Interviewer: What surface of the target does the binder cover?

Designer: A patch of helix, strand and loop on an HxlR family transcriptional regulator from Ilumatobacter fluminis, where arginines and lysines lie among aromatic and small polar side chains. The structures and all changes in binding discussed here are computed predictions, not measurements.

Interviewer: The target sequence is: MKLTELGEQRCPMAQALGEIGDAWSLLILREAFYGRRRFSEFVEHTEAQKTVVSARLKQLVGAGILERERYSEAPTRHHYVLTEKGRDLAGVMVMLTEWGRRWVDRDEPEVTLVHAPCEHDLRPQLQCAECGDRVADGSITARFSRHQTGSPG

The starting minibinder, of 79 residues, is: GMSKEEREEKIKKLYQEFVEEVERIFGGRNSELFDKALEELRRLAIEALEDPDYDLADLEEDFEALKDEFVDELEAANQ

Structure prediction before any mutation:
């Protein structure tokens, strides 16, 4: 199944994967969160081919996750900057990085996320905004709409 | 390694390729927007000629971004 076909499903997870569910898109977003803004920086730091990076940047701009912004010093040159929609992915990227660190990590990781206010290695947790409780393993259930077509049965 | 002359030739070739593409897209329509697009491409090429630290991969991507912006404006103008 192609990523574009995932965006047509009514599932929010599948719809999100239609926009960001490609490895190069996620690595470009990682670099954008590290503060990279120029095309050449994305090519260098993802080590992807130029054509791949160009196509993924265009896709992310089209999805409204990144936008092109002209330099104030050189108004015809462009940066790629995170939009509000794009910045809202910060928690997703942090949790994905933490999962990778815990379960996939090799002995000497090249990057460690730091919580700047306390200067410790970042230890992220999920919290429910309605009750303030930490979201524990096994504490999530799903409620399904009867609206969705194509369900088995 | 690229000499100043080689770099200038690459910039001019790249610029001309994008000018030809913009000419194809516009097809002689909306001459004001077309003139604006050509002026922006020209300014960018001049900036690359004047700044030897301007990475040519960035230049090509900046040309592509400008083309995309003007295509979007052309489509909006035709609605």
């Amino acid at each position: 199944m192609k990523l574009t076909e995932l965006g047509e499903q009514r599932c929010p997870m599948a719809q999100a994967l239609g926009e960001i569910g490609d490895a190069w898109s996620l690595l470009i977003l990682r670099e954008a969160f590290y503060g990279r803004r120029r095309f050449s920086e994305f090519v260098e730091h993802t080590e992807a081919q130029k054509t791949v990076v160009s196509a993924r940047l265009k896709q992310l701009v089209g999805a409204g996750i990144l936008e092109r912004e002209r330099y104030s010093e050189a108004p015809t040159r462009h940066h790629y900057v995170l939009t509000e929609k794009g910045r809202d992915l910060a928690g997703v990227m942090v949790m994905l990085t933490e999962w990778g660190r815990r379960w996939v990590d090799r002995d000497e990781p090249e990057v460690t996320l730091v919580h700047a206010p306390c200067e410790h290695d970042l230890r992220p947790q999920l919290q429910c905004a309605e009750c303030g409780d930490r979201v524990a393993d096994g504490s999530i259930t799903a409620r399904f709409s009867r609206h969705q077509t194509g369900s088995p049965g | 390694g690229m000499s100043k002359e080689e770099r200038e030739e690459k910039i001019k070739k790249l610029y001309q390729e994008f000018v030809e593409e913009v000419e194809r897209i516009f097809g002689g329509r909306n001459s004001e927007l077309f003139d604006k697009a050509l002026e922006e491409l020209r300014r960018l090429a001049i900036e690359a000629l004047e700044d030897p630290d301007y990475d040519l991969a960035d230049l090509e991507e900046d040309f592509e971004a400008l083309k995309d912006e003007f295509v979007d404006e052309l489509e909006a103008a035709n609605q």

Each mutant is built on and compared with the template, the best design so far. What happens with E47H and E61I?

Designer: In the binder's second helix, E47 hydrogen bonds to target T76 and forms a salt bridge with R77. In its third, E61 lies against target F39 and Y80 and hydrogen bonds to S54 and Y80. Predicted affinity decreases sharply, and no reliable binding pose emerges. Lost polar contacts may be responsible, but neither substitution is isolated.

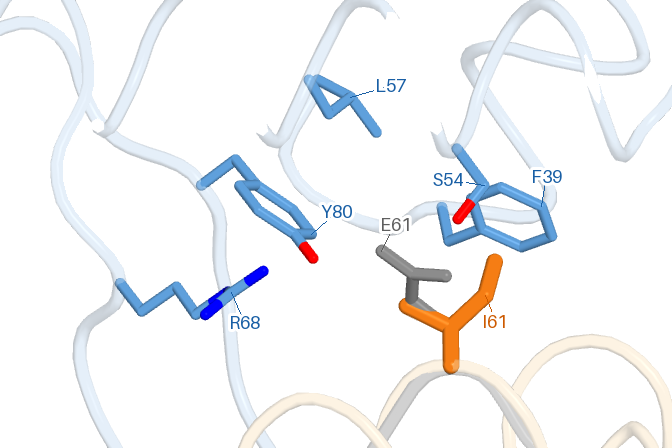
E61I overlaid on the template's pose, with the old side chain gray, the new one orange, and target F39, S54, L57, R68 and Y80 blue. These views use one predicted model apiece and draw its polar contacts as dashes; the text goes by what most predictions agree on, which may be fewer bonds.

Interviewer: What about D62L, in the third helix?

Designer: D62 touches target R77 and hydrogen bonds to the backbone of H78. There is a large decrease in predicted affinity, with the binder's placement uncertain. Leucine's side chain cannot make that hydrogen bond, which probably matters.

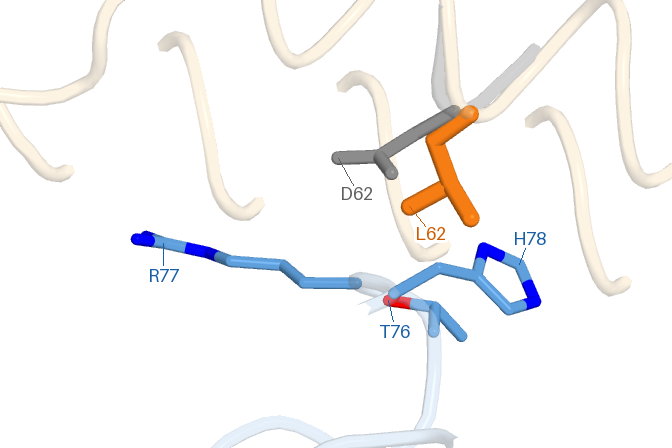
D62L overlaid on the template's pose, beside target T76, R77 and H78.

Interviewer: And E61G with E64L?

Designer: E61 meets target F39, S54 and Y80, while E64, a turn along, has no consistent partner. Predicted affinity increases, making this the template. G61 only grazes target F39, and L64 rests on target S54. The binder shifts, bringing its D58 against target R38 and its E60 against target K50. Less bulk and a new nonpolar contact may seat the helix better, though their contributions cannot be separated.

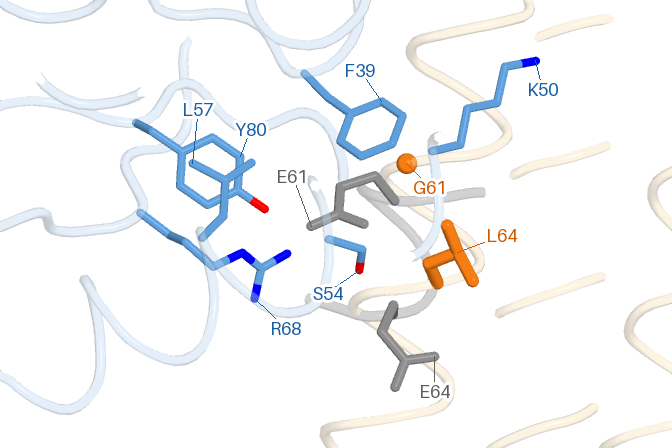
E61G and E64L among target F39, K50, S54 and Y80.

Interviewer: What does A65W do on that same helix?

Designer: A65 only brushes target R68 and Y80. The mutant increases predicted affinity and becomes the template. W65 lies against target K58, V61, R68 and Y80, so its broad ring probably fills space that alanine leaves empty. Lysine and arginine have hydrocarbon stems that suit such packing.

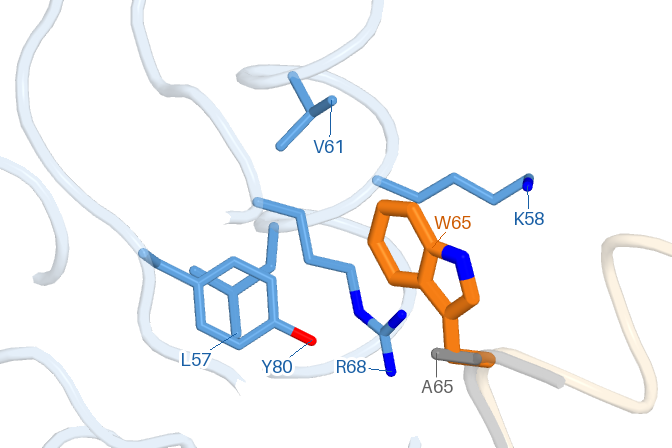
A65W with target K58, V61, R68 and Y80.

Interviewer: How do L64I and D68P fare?

Designer: L64 contacts target K50 and S54, and D68 leans on target K58. Predicted affinity decreases steeply, and the complex has no dependable pose. Proline probably disrupts the third helix, although the branched isoleucine could also fit poorly.

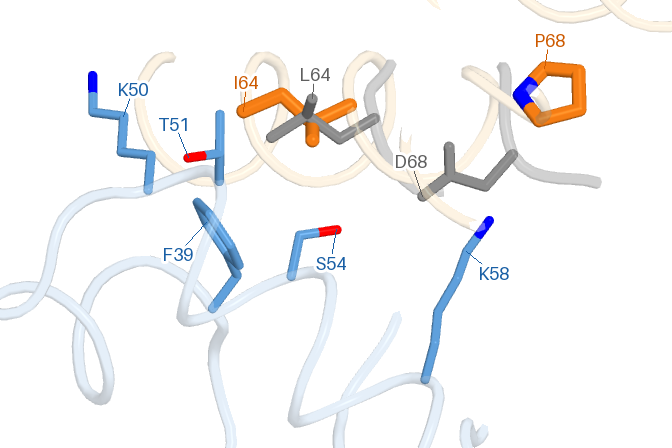
L64I and D68P near target K50, S54 and K58.

Interviewer: And D53E, in the loop before the third helix?

Designer: D53 hydrogen bonds through its backbone to target R77. Predicted affinity is essentially unchanged, so the template keeps aspartate. E53 makes the same bond, which presumably depends little on side chain length.

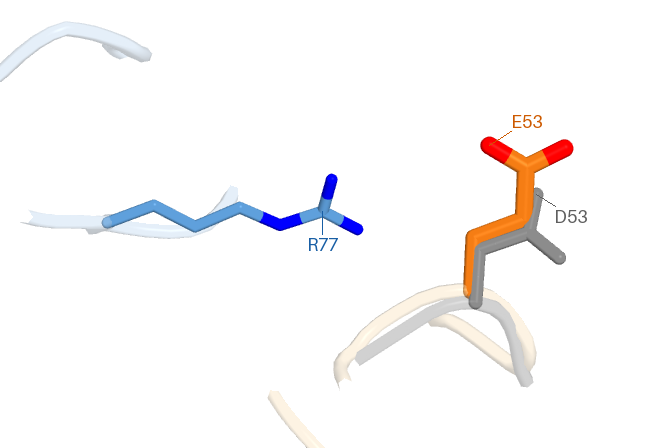
D53E beside target R77.

Interviewer: What about A57K with D58Q?

Designer: Early in the third helix, A57 touches target S40. Binder D58 forms a salt bridge with target R38 and hydrogen bonds to the backbone and side chain of S40. The pair greatly decreases predicted affinity, leaving no trustworthy pose. Losing aspartate's bonds could explain it, as could bringing lysine to a positive surface.

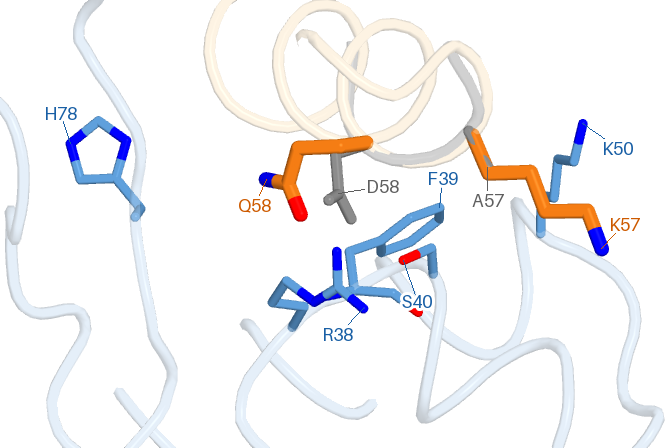
A57K and D58Q overlaid on the template's pose, near target R38, S40 and K50.

Interviewer: What follows from G61Y?

Designer: G61 scarcely reaches target F39. Predicted affinity decreases sharply. Tyrosine contacts target F39, S54, L57 and Y80 and hydrogen bonds to the S54 backbone, but binder A57, E60 and L64 lose their packing on target S40, K50 and S54, respectively. The ring may wedge its neighbours away from the surface.

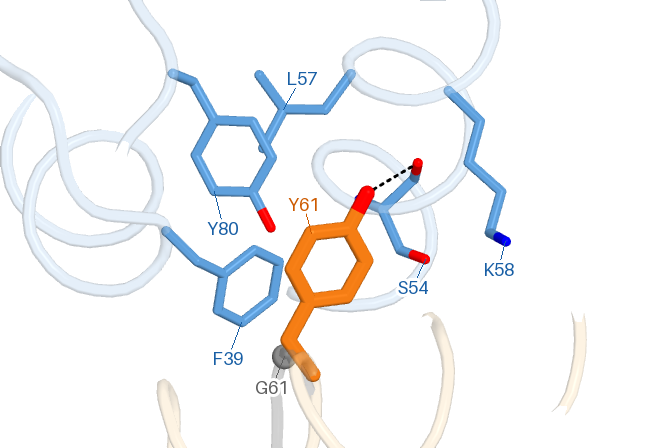
G61Y among target F39, S54, L57 and Y80.

Interviewer: And A57N together with D62E?

Designer: A57 rests on target S40, and D62 now pairs with target R68. Predicted affinity increases, and both enter the template. N57 retains the S40 contact and hydrogen bonds to target K50. E62 keeps the salt bridge and lies against target H78, hydrogen bonding to its backbone and side chain. Both residues seem to benefit from longer reach, and either could drive the gain.

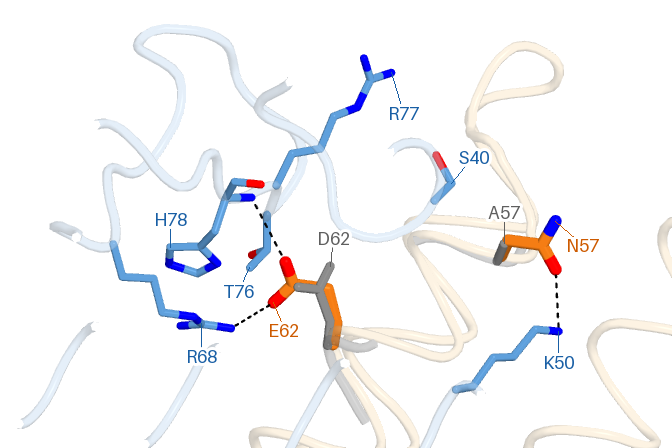
A57N and D62E with target S40, K50, R68 and H78.

Interviewer: How about E62A with E69K?

Designer: E62 holds target R68 and H78, while E69, further along the helix, forms a salt bridge with target K58. The decrease in predicted affinity is large. A62 hardly reaches target R68, and K69 has no stable partner. Giving up both acids probably weakens attraction to this basic patch.

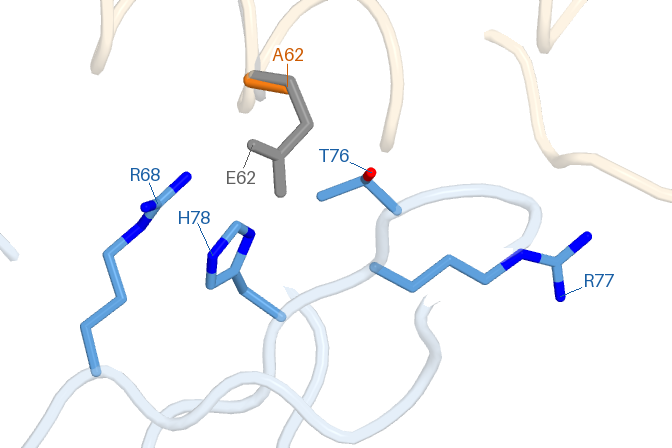
E62A near target R68 and H78.

Interviewer: And E62L by itself?

Designer: It replaces the same glutamate linking target R68 and H78. Predicted affinity decreases. Leucine settles against target T76 and H78, but nonpolar contact apparently cannot repay the lost salt bridge and hydrogen bonds.

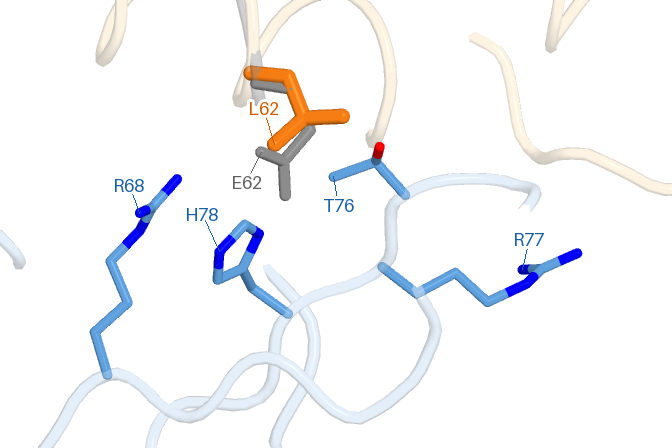
E62L beside target R68, T76 and H78.

Interviewer: What do D58N and D72Q do?

Designer: D58 binds target R38 and S40, and D72, late in the third helix, pairs with target K58. Together they decrease predicted affinity. N58 hydrogen bonds to target S40 and the F39 backbone, while Q72 just skims target K58. Both salt bridges disappear, suggesting that charge matters at one or both positions.

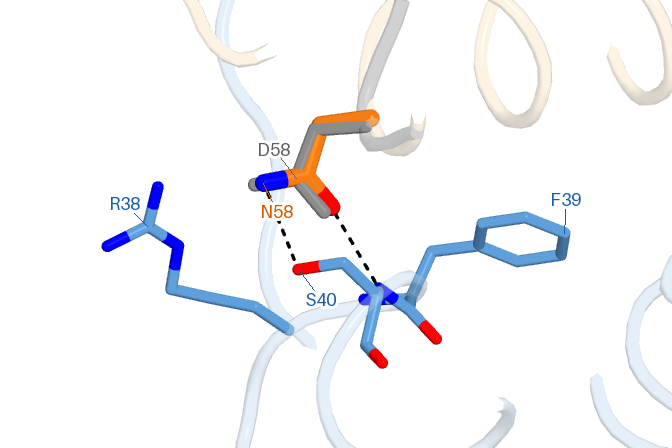
D58N with target R38, F39 and S40.

Interviewer: What about D51E with E69M?

Designer: The binder's loop residue D51 touches target P75 and pairs with R77, and binder E69 pairs with target K58. Predicted affinity holds about level, and the template stands. E51 keeps only the P75 contact, and M69 has no lasting one. These salt bridges appear dispensable here.

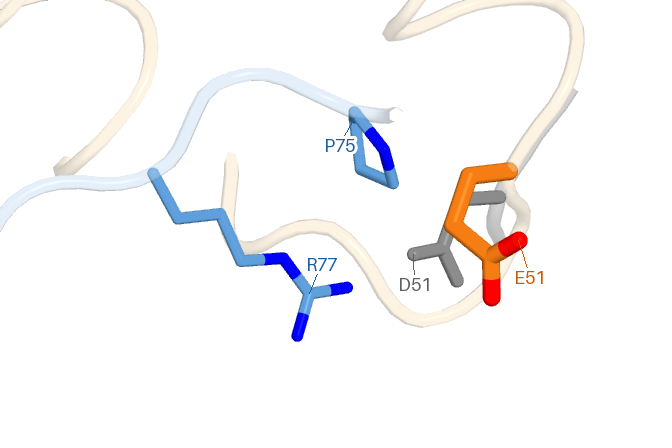
D51E beside target P75 and R77.

Interviewer: And D58L?

Designer: D58 has its salt bridge to target R38 and hydrogen bonds to S40. Predicted affinity decreases greatly. Leucine merely rests against target S40. Since the asparagine mutant keeps hydrogen bonds and suffers less, those bonds probably contribute alongside the charge.

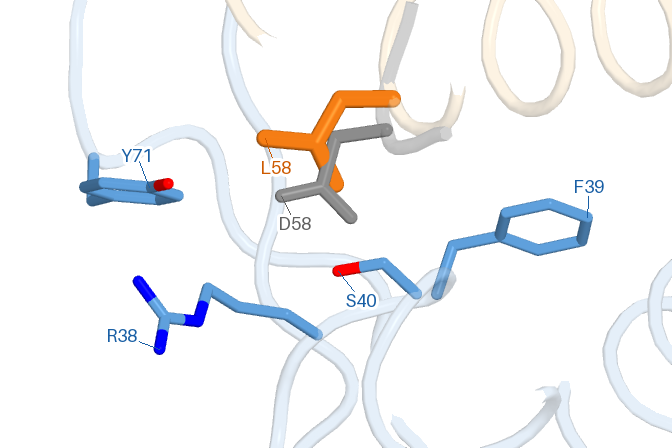
D58L near target R38, F39, S40 and Y71.

Interviewer: How does E62I with D68L turn out?

Designer: E62 engages target R68 and H78, and D68 touches target K58. The result is a decrease in predicted affinity. I62 contacts target T76 and H78, while L68 stays against target K58. The resemblance to E62L points to the missing glutamate, though D68L may contribute.

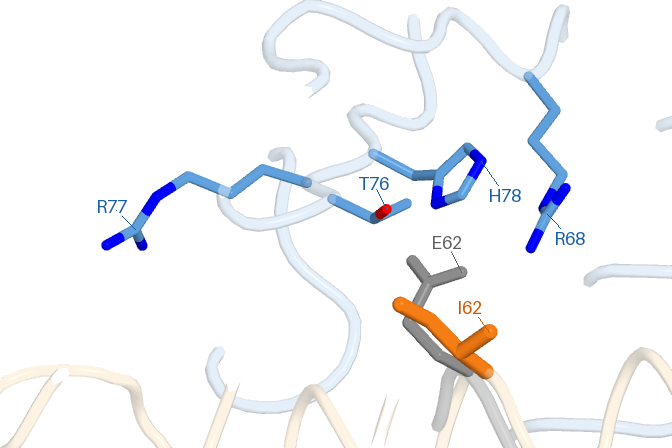
E62I with target R68, T76 and H78.

Interviewer: And E62K?

Designer: Again the old residue bridges target R68 and H78. Predicted affinity decreases steeply. Lysine trades those contacts for a hydrogen bond to the backbone of target T76, and nearby target arginines probably repel its positive charge.

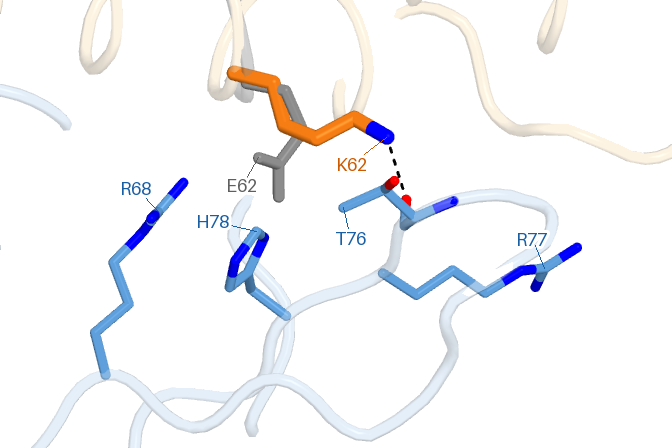
E62K among target R68, T76, R77 and H78.

Interviewer: What happens with G61M?

Designer: G61 has only its glancing contact with target F39. A large decrease in predicted affinity follows. Methionine reaches target F39, S54, L57, K58 and Y80, yet binder E60 and L64 lose their packing on target K50, and L64 also leaves target S54. As with tyrosine, added bulk seems to cost the neighbours their fit.

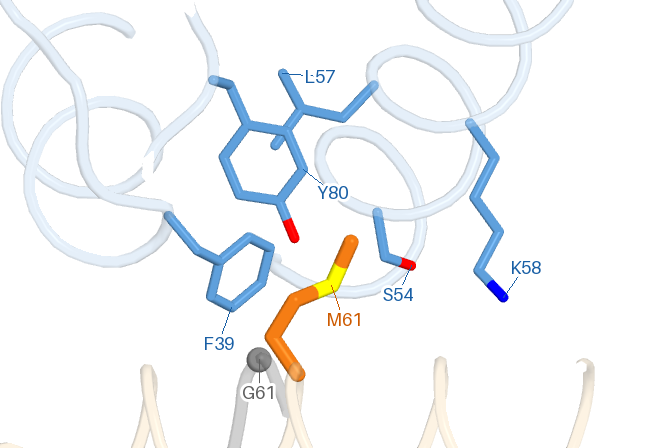
G61M among target F39, S54, L57, K58 and Y80.

Interviewer: And Y54M, in the binder's loop?

Designer: Y54 lies against target R77 and hydrogen bonds to the T76 backbone. Predicted affinity hardly moves, so tyrosine stays. Methionine contacts target P75 and R77, and that packing may be an adequate replacement.

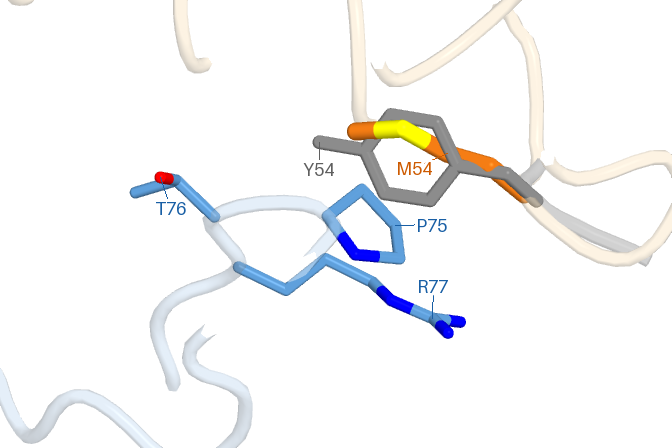
Y54M beside target P75, T76 and R77.

Interviewer: What about E47D with D68S?

Designer: E47 touches target P75 and hydrogen bonds to T76, while D68 rests on target K58. Predicted affinity increases, and this becomes the template. D47 hydrogen bonds to target T76 and adds a salt bridge with R77. S68 stays against target K58 and hydrogen bonds to it through both backbone and side chain. The shorter residues may align better with their partners, but neither can take sole credit.

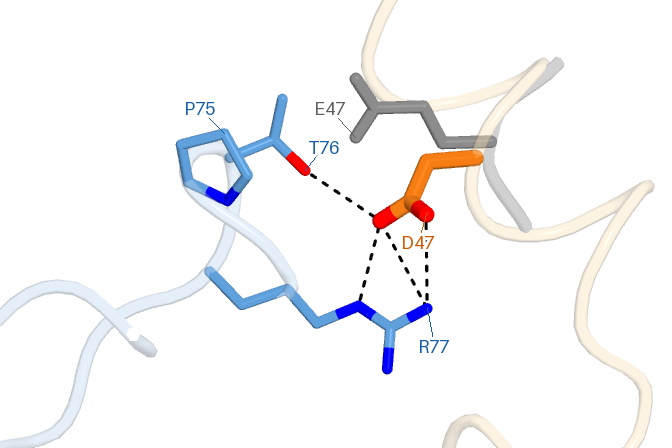
E47D with target P75, T76 and R77.

Interviewer: Which design is best overall?

Designer: That one, carrying E47D, A57N, E61G, D62E, E64L, A65W and D68S. Its predicted affinity is far above the starting design's, and its interface is modelled with confidence.

Its sequence is: GMSKEEREEKIKKLYQEFVEEVERIFGGRNSELFDKALEELRRLAIDALEDPDYDLNDLEGEFLWLKSEFVDELEAANQ

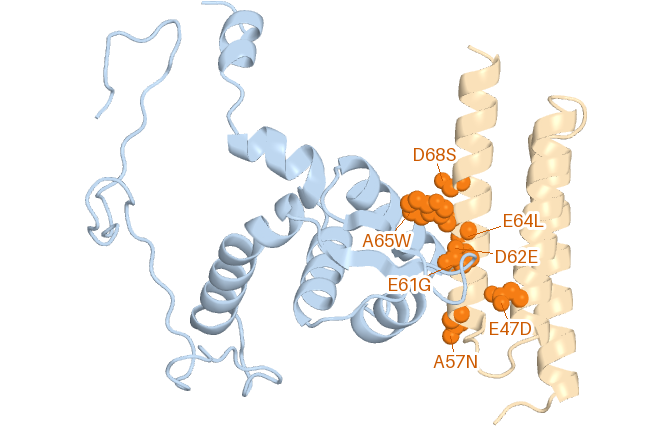
The whole final complex, with the target pale blue, the binder pale orange and side chains that differ from the start as orange spheres.

Interviewer: What does this target want from a binder?

Designer: The predictions favor an acidic helix carrying most of the interface. Binder position 58 suits aspartate, facing target R38 and S40, and position 62 suits glutamate, linking target R68 and H78. Tryptophan at 65, against target K58, V61, R68 and Y80, is the only gain traced to a single substitution. At 61, they favor glycine, which seems to leave room for the helix to settle.

Binder D47, N57, L64 and S68 add contacts around this core, though each arrives with another substitution, so its own value is uncertain. The binder's loop tolerates the changes tried at 51, 53 and 54.

The predictions argue against bulk at 61, against replacing the acids at 58 and 62 with nonpolar residues, against lysine at 62, and probably against proline within the helix. Extra contacts at one position are best avoided when they cost the surrounding residues their fit.